# An antibody Fv against a TACK-group DUF2283 protein

The surface covered by this antibody fragment lay on a DUF2283 domain-containing protein from the TACK group. It comprised an N-terminal helix and the loop after it, a central stretch of strand and loop, and a helical region near the C-terminus.

Target: MGLKTLLELLKGLIYSLERRCGIKLPREVTEVYLDEDHDLLFIRFSEPVRQEVGEPLPTRTPVTLFTEEGSGKITALEIIGISDLLEELFEEKLSRRL

Starting Fv: VH: QVQLVESGGGVVQPGRSLRLSCAASGFTFSYDQMHWVRQAPGKGLEWVAVIFVHEDFKYSVDSVKGRFTISRDNSKNTLFLQMNSLRAEDTAVYYCAKTGYDPFEFKEDMVWGQGTTVTVSS VL: QSVLTQPPSVSAAPGQKVTISCSGSSSIIGGPFISWYQQLPGTAPKLLIYDDKKRASGIPDRFSGSKSGTSTTLGITGLQTGDEADYYCGTWIFNEKKMVFGGGTKLTVL

Computed backbone of the complex, before any changes:
Amino acid sequence: MGLKTLLELLKGLIYSLERRCGIKLPREVTEVYLDEDHDLLFIRFSEPVRQEVGEPLPTRTPVTLFTEEGSGKITALEIIGISDLLEELFEEKLSRRL
Amino acid sequence: QVQLVESGGGVVQPGRSLRLSCAASGFTFSYDQMHWVRQAPGKGLEWVAVIFVHEDFKYSVDSVKGRFTISRDNSKNTLFLQMNSLRAEDTAVYYCAKTGYDPFEFKEDMVWGQGTTVTVSS
Amino acid sequence: QSVLTQPPSVSAAPGQKVTISCSGSSSIIGGPFISWYQQLPGTAPKLLIYDDKKRASGIPDRFSGSKSGTSTTLGITGLQTGDEADYYCGTWIFNEKKMVFGGGTKLTVL
């Protein structure tokens, strides 16, 4: 899998979450951590200078939105079950083609 | 084709209940967030409620909290609005609406039903 | 209570251009997405513009959206009599867990 294909998949994932959950996510991604053994994806948008607060997004797959306390700035996403989330987000489009 | 059809409206007295239904076809219902939006005669649009893909995530406008309950039955592709303790100010056309998106083409669509009329009158 | 403000009416002649503003008194214009809806007389609303400036499928390019600061604008060029309608802006406000609409703008094509 090429780096360009991975970046395109990440962009599609972020866009889908924005639309599915009704939020606007930061356009800059500073770090991406994938734990394949635990099917966990962590996306960093910015480093917090205060404590982060987590809130679940309204998806079937557990996705946690992190915001910086005080400022409310969106700092990170944590996805537990990234394989399940990809099915959740892309299954609708495959079903529409049938 | 994608289609939403509302039903269950009618004329009722204050304090009574109605259950609205929204039948969906032409798409995979279980992947979409669904809304109820109402429009009183001669007035603008007012959002009423939303239910997300994960059904535990549902919200409503303050004026209907405790009285209206949004729900969905994904096996029947049907959205519901249970309206209890109806008031005159609930008189409106009630629309269901859904938002969809294409993650490969980065495009959004949206479909509205044609509405069902609720009149609350003594 | 978040509010989106629109002018109550606008008018212009066929073939002309009109703009309709949508402004918030707080951070709600900075919400996730401003959408524009057209409601022709006696019909359900239809999505025109989403994400501030992206056209929905099948919407001609004479409809456009733009954003400047906390204000969002719907532009319509080459006005036709069939464009007479009510126009609403709307957005989901994530931290308030609610959707809001502007009060609507009645477009008259003279």

Nothing was measured at the bench: all structures and all effects on binding were computed. Binder residues carry H: (heavy chain) or L: (light chain), target residues have no prefix, and numbering is sequential along each chain. Each mutant was built from and compared with the reference, the best design up to that point.

## The rim around K24 and P56–R60

H:D32W/L:F33W was predicted to bind far worse than the starting Fv. H:D32 had made no consistent target contact, and L:F33 had only grazed E18. The mutant could not be placed reliably on the target. Two tryptophans may have been too bulky, but the sparse contacts did not explain the drop.

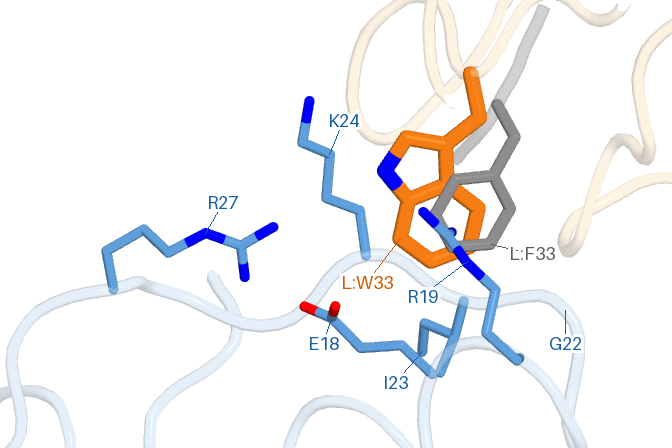
L:F33W, with the old side chain in gray, the new one in orange, and target residues including E18, R19 and K24 in blue. Dashes in these pictures mark polar contacts in a single prediction; the text follows the consensus of the predictions, so the two can differ.

H:Q33D/H:H54T ranked far lower. In the reference, H:Q33 hydrogen-bonded to the backbone of R19 and R20, while H:H54 rested against T59 and R60. With no trustworthy model of the mutant complex, disruption at either site remained possible.

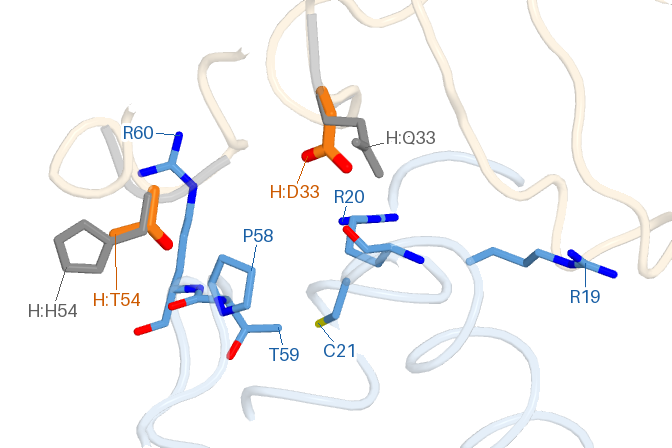
H:Q33D/H:H54T, overlaid on the reference pose near R19, R20, T59 and R60.

With H:F57M/H:K107F, predicted affinity decreased sharply. The H:F57 ring had lain across P56, L57 and P58, whereas H:K107 had only brushed Y15. The mutant's binding mode was uncertain. Losing the ring was a plausible cause, although the pair could not establish it.

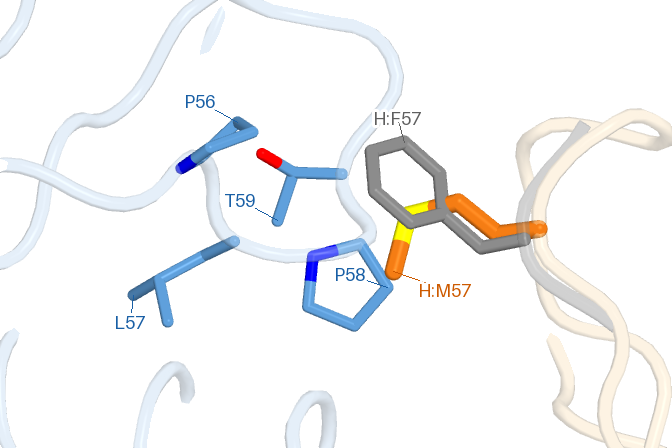
H:F57M, overlaid on the reference pose beside P56, L57 and P58.

L:P32S was predicted to bind better and became the reference. The proline had marginal contact with G22, and the serine had equally little with K24. Nearby, however, the L:G30 backbone gained a hydrogen bond to K24. Proline restricts backbone geometry, so its removal may have let CDR-L1 settle into that bond.

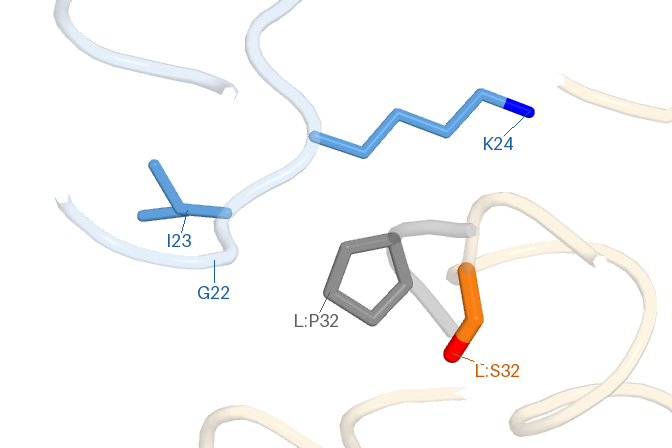
L:P32S beside G22, I23 and K24.

Predicted affinity was much lower for H:V53T/H:F57P. Threonine kept the valine's contact with R20 but lost both the packing and the backbone hydrogen bond with R60. Proline reached only P58, where phenylalanine had also covered P56 and L57. Either loss could have loosened CDR-H2.

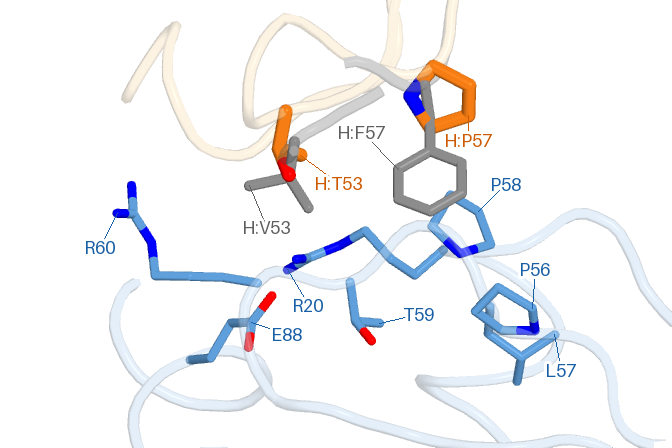
H:V53T/H:F57P with R20 and the P56–R60 segment.

## The helix end at R19 and R20, and its flanks

H:Y101L left predicted affinity about the same and was not kept. Leucine still lay against Y15, R19 and R20, and its backbone bonded to K93. The tyrosine's hydrogen bonds to R20 and the L89 backbone disappeared, as did packing with S16 and K93. Nonpolar coverage of the helix seemed to matter more than those bonds.

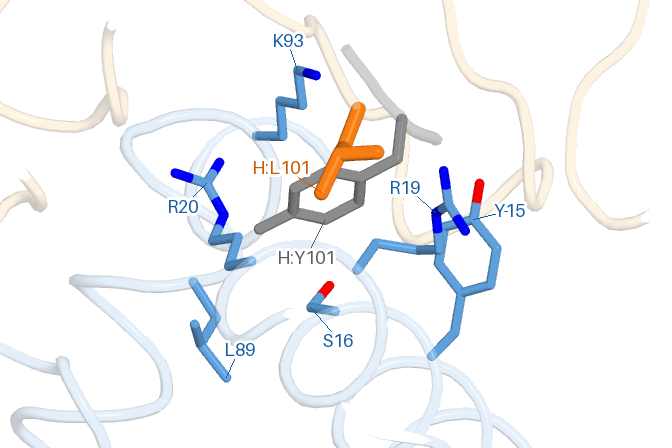
H:Y101L among Y15, S16, R19, R20, L89 and K93.

Predicted affinity increased with H:Q33N, which was carried forward. Glutamine had bonded to the backbone of both R19 and R20, while asparagine bonded only to that of R20. The shorter amide may have fitted the helix end with less strain, though the contacts alone did not account for the gain.

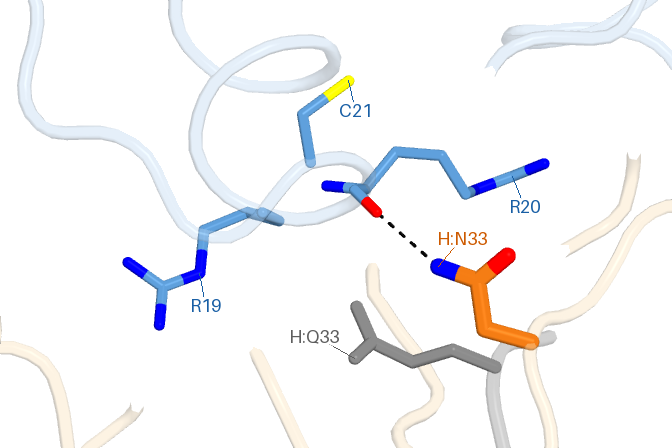
H:Q33N next to R19, R20 and C21.

H:F57S ranked far lower than this new reference. Serine retained P58 but gave up P56 and L57. As a single mutation, it isolated the importance of H:F57, probably because a broad aromatic face suits the nonpolar rings of prolines.

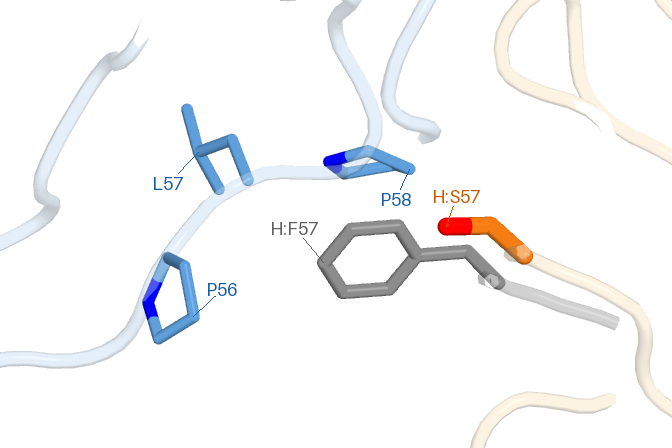
H:F57S facing P56, L57 and P58.

H:Y31S/H:E108Y ranked higher, and both mutations entered the reference. H:S31 preserved a backbone hydrogen bond to R20 while shedding the tyrosine's contacts with E88 and E91. H:Y108 replaced a salt bridge to R19 with packing, an arrangement common between aromatic rings and arginine. Elsewhere, Y15 lost contact with H:Y101 but gained hydrogen bonds with L:D51 and the H:F106 backbone. Neither mutation could be credited alone.

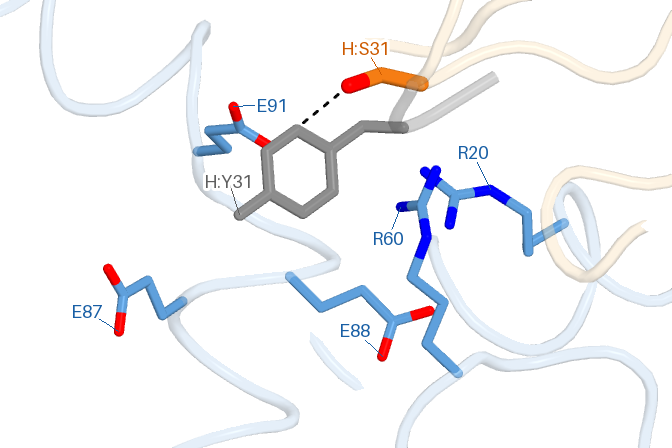
H:Y31S with R20, R60, E88 and E91.

L:G30D ranked level with the reference, so glycine stayed. Both residues bonded to K24 through their backbone, which probably explained why adding a side chain mattered little. The aspartate formed no salt bridge with that lysine.

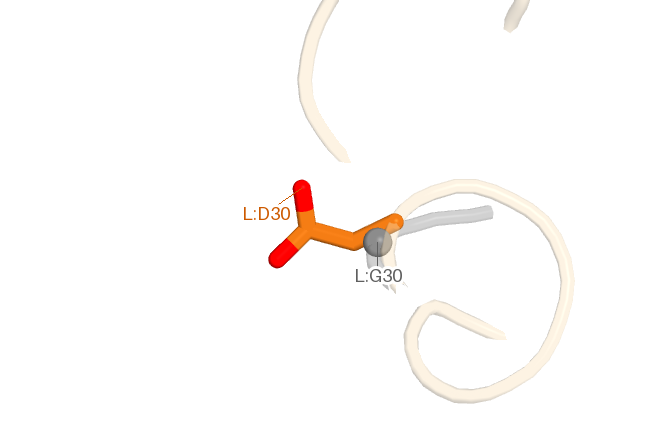
L:G30D, with no target residue near enough to be drawn.

H:Y101E/L:D51W was predicted to bind much worse. Glutamate formed a salt bridge with R20 and a hydrogen bond to S16, but lost the links to L89 and K93. Tryptophan merely leaned on Y15 and R19, where L:D51 had made a hydrogen bond and a salt bridge, respectively. Losing those interactions, or partly burying a new charge, may have outweighed the new ion pair.

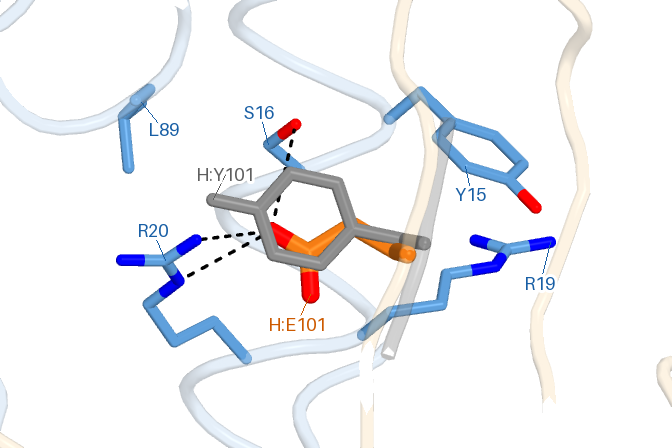
H:Y101E amid Y15, S16, R19, R20 and L89.

Predicted affinity decreased with H:F52E. Phenylalanine had spanned C21 and P58, but glutamate touched only P58. In addition, H:V53 lost R60 and H:F57 lost P56, suggesting that the ring both covered a nonpolar patch and braced the rest of CDR-H2.

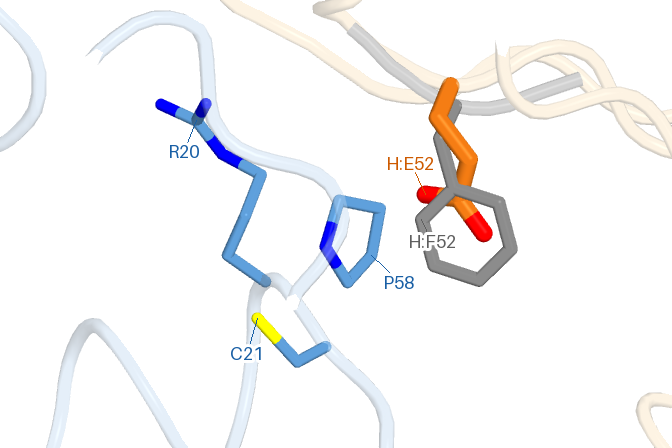
H:F52E near R20, C21 and P58.

H:Y101F made little difference to predicted affinity, and tyrosine was retained. The ring sat against Y15, S16 and R19 without the former hydrogen bonds. Some surrounding packing was lost, while H:D32 and H:D102 gained salt bridges to K93 and R97, respectively. As with leucine, the hydroxyl appeared dispensable, perhaps because other contacts compensated.

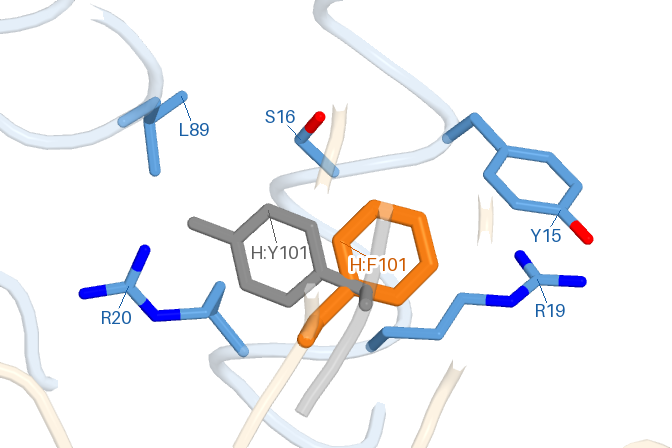
H:Y101F alongside Y15, S16, R19 and R20.

H:V53D/L:G31Q ranked lower. Valine had nestled against R20 and R60. Aspartate gained a salt bridge to R20 and a backbone bond to R60, but came close to the negatively charged E88. L:Q31, like the glycine, scarcely reached K24. Repulsion may have contributed, as may the lost contacts of H:S30 with R60 and H:F57 with P56, but the mutations were not separated.

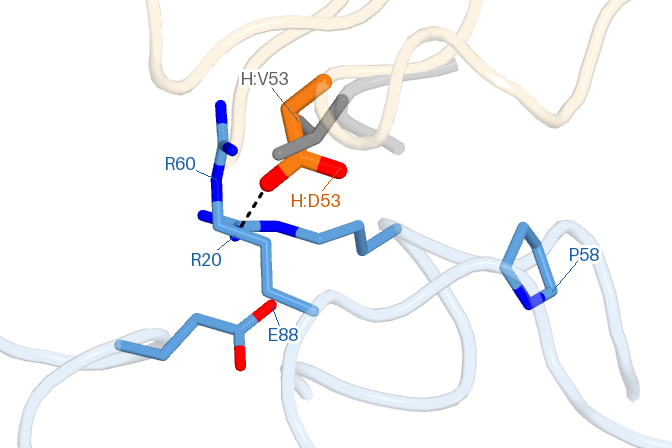
H:V53D surrounded by R20, P58, R60 and E88.

## The patch around C21, G22 and I23

Predicted affinity was essentially unchanged by L:F94R, which was not adopted. Phenylalanine had contacted I23, E55, L57 and L65. Arginine lost L57 but kept I23 and L65 and formed a salt bridge with E55. Its aliphatic stem and charged tip together may have made up for the ring.

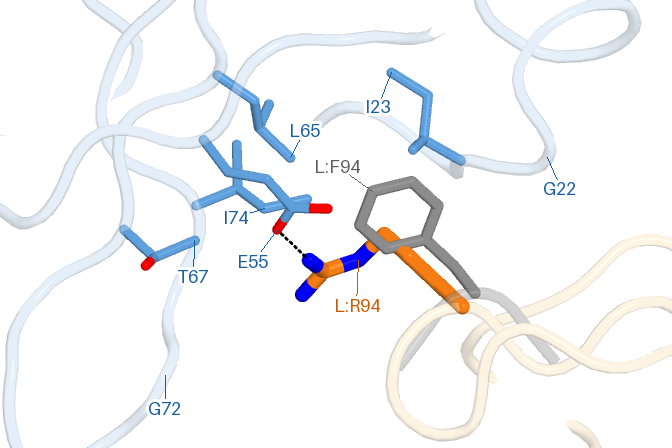
L:F94R with G22, I23, E55 and L65.

For H:F52V/L:D51I, predicted affinity was far lower. The mutations removed the ring over C21 and P58 and the carboxylate that engaged Y15 and R19. No dependable binding geometry emerged. The result agreed with earlier mutants involving these positions, but did not reveal each mutation's share.

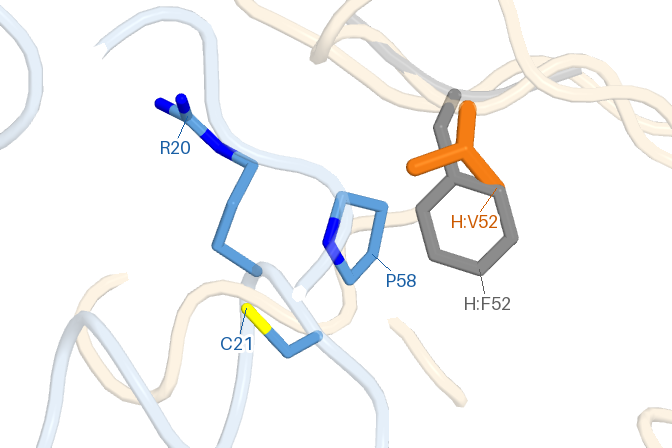
H:F52V, overlaid on the reference pose by R20, C21 and P58.

L:W92S ranked about the same, leaving the reference in place. Serine maintained contact with G22 but lost the tryptophan's hydrogen bond to that residue's backbone. L:F94 now also touched G22, and H:V53 gained a backbone bond to R60, possibly offsetting the loss.

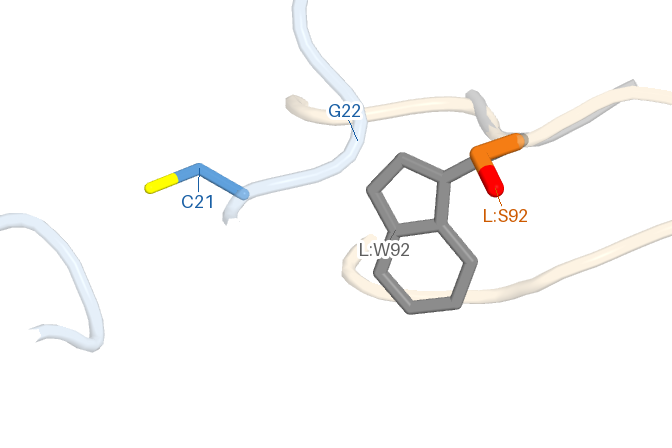
L:W92S beside C21 and G22.

## The whole interface

The best design combined H:Y31S/H:Q33N/H:E108Y with L:P32S. It ranked far higher than the starting Fv, and its interface was modelled with confidence.

Final Fv: VH: QVQLVESGGGVVQPGRSLRLSCAASGFTFSSDNMHWVRQAPGKGLEWVAVIFVHEDFKYSVDSVKGRFTISRDNSKNTLFLQMNSLRAEDTAVYYCAKTGYDPFEFKYDMVWGQGTTVTVSS VL: QSVLTQPPSVSAAPGQKVTISCSGSSSIIGGSFISWYQQLPGTAPKLLIYDDKKRASGIPDRFSGSKSGTSTTLGITGLQTGDEADYYCGTWIFNEKKMVFGGGTKLTVL

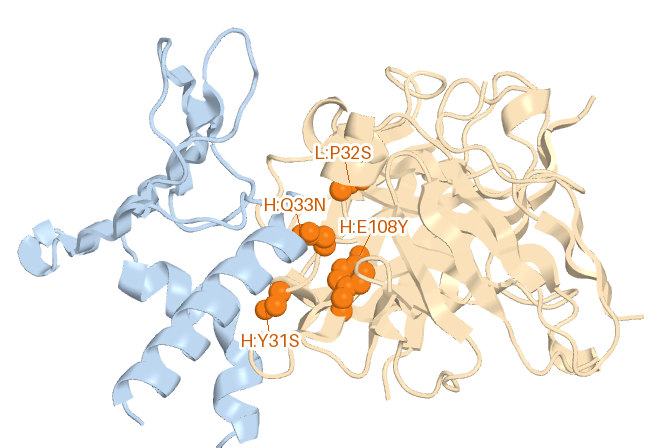
The final complex, with the target in pale blue, the binder in pale orange, and side chains that differ from the start as orange spheres.

The predictions most clearly favored aromatic rings at H:F52 and H:F57, covering C21 and P56–P58. They also favored a short amide at H:N33 for the R20 backbone, and serine over proline at L:S32. A small H:S31 and an aromatic H:Y108 against R19 were supported as a pair. Keeping the nonpolar H:V53 against R20 and R60, and the acidic L:D51 beside Y15 and R19, looked prudent, although that evidence came only from double mutants.

There was more freedom at H:Y101, where leucine and phenylalanine served about equally well, and L:G30D, L:W92S and L:F94R were each tolerated. The predictions argued against a charge in place of H:F52 or a small polar residue in place of H:F57. Less directly, they discouraged adding bulk at H:D32 and L:F33 together, or introducing acids simply because R20 was near.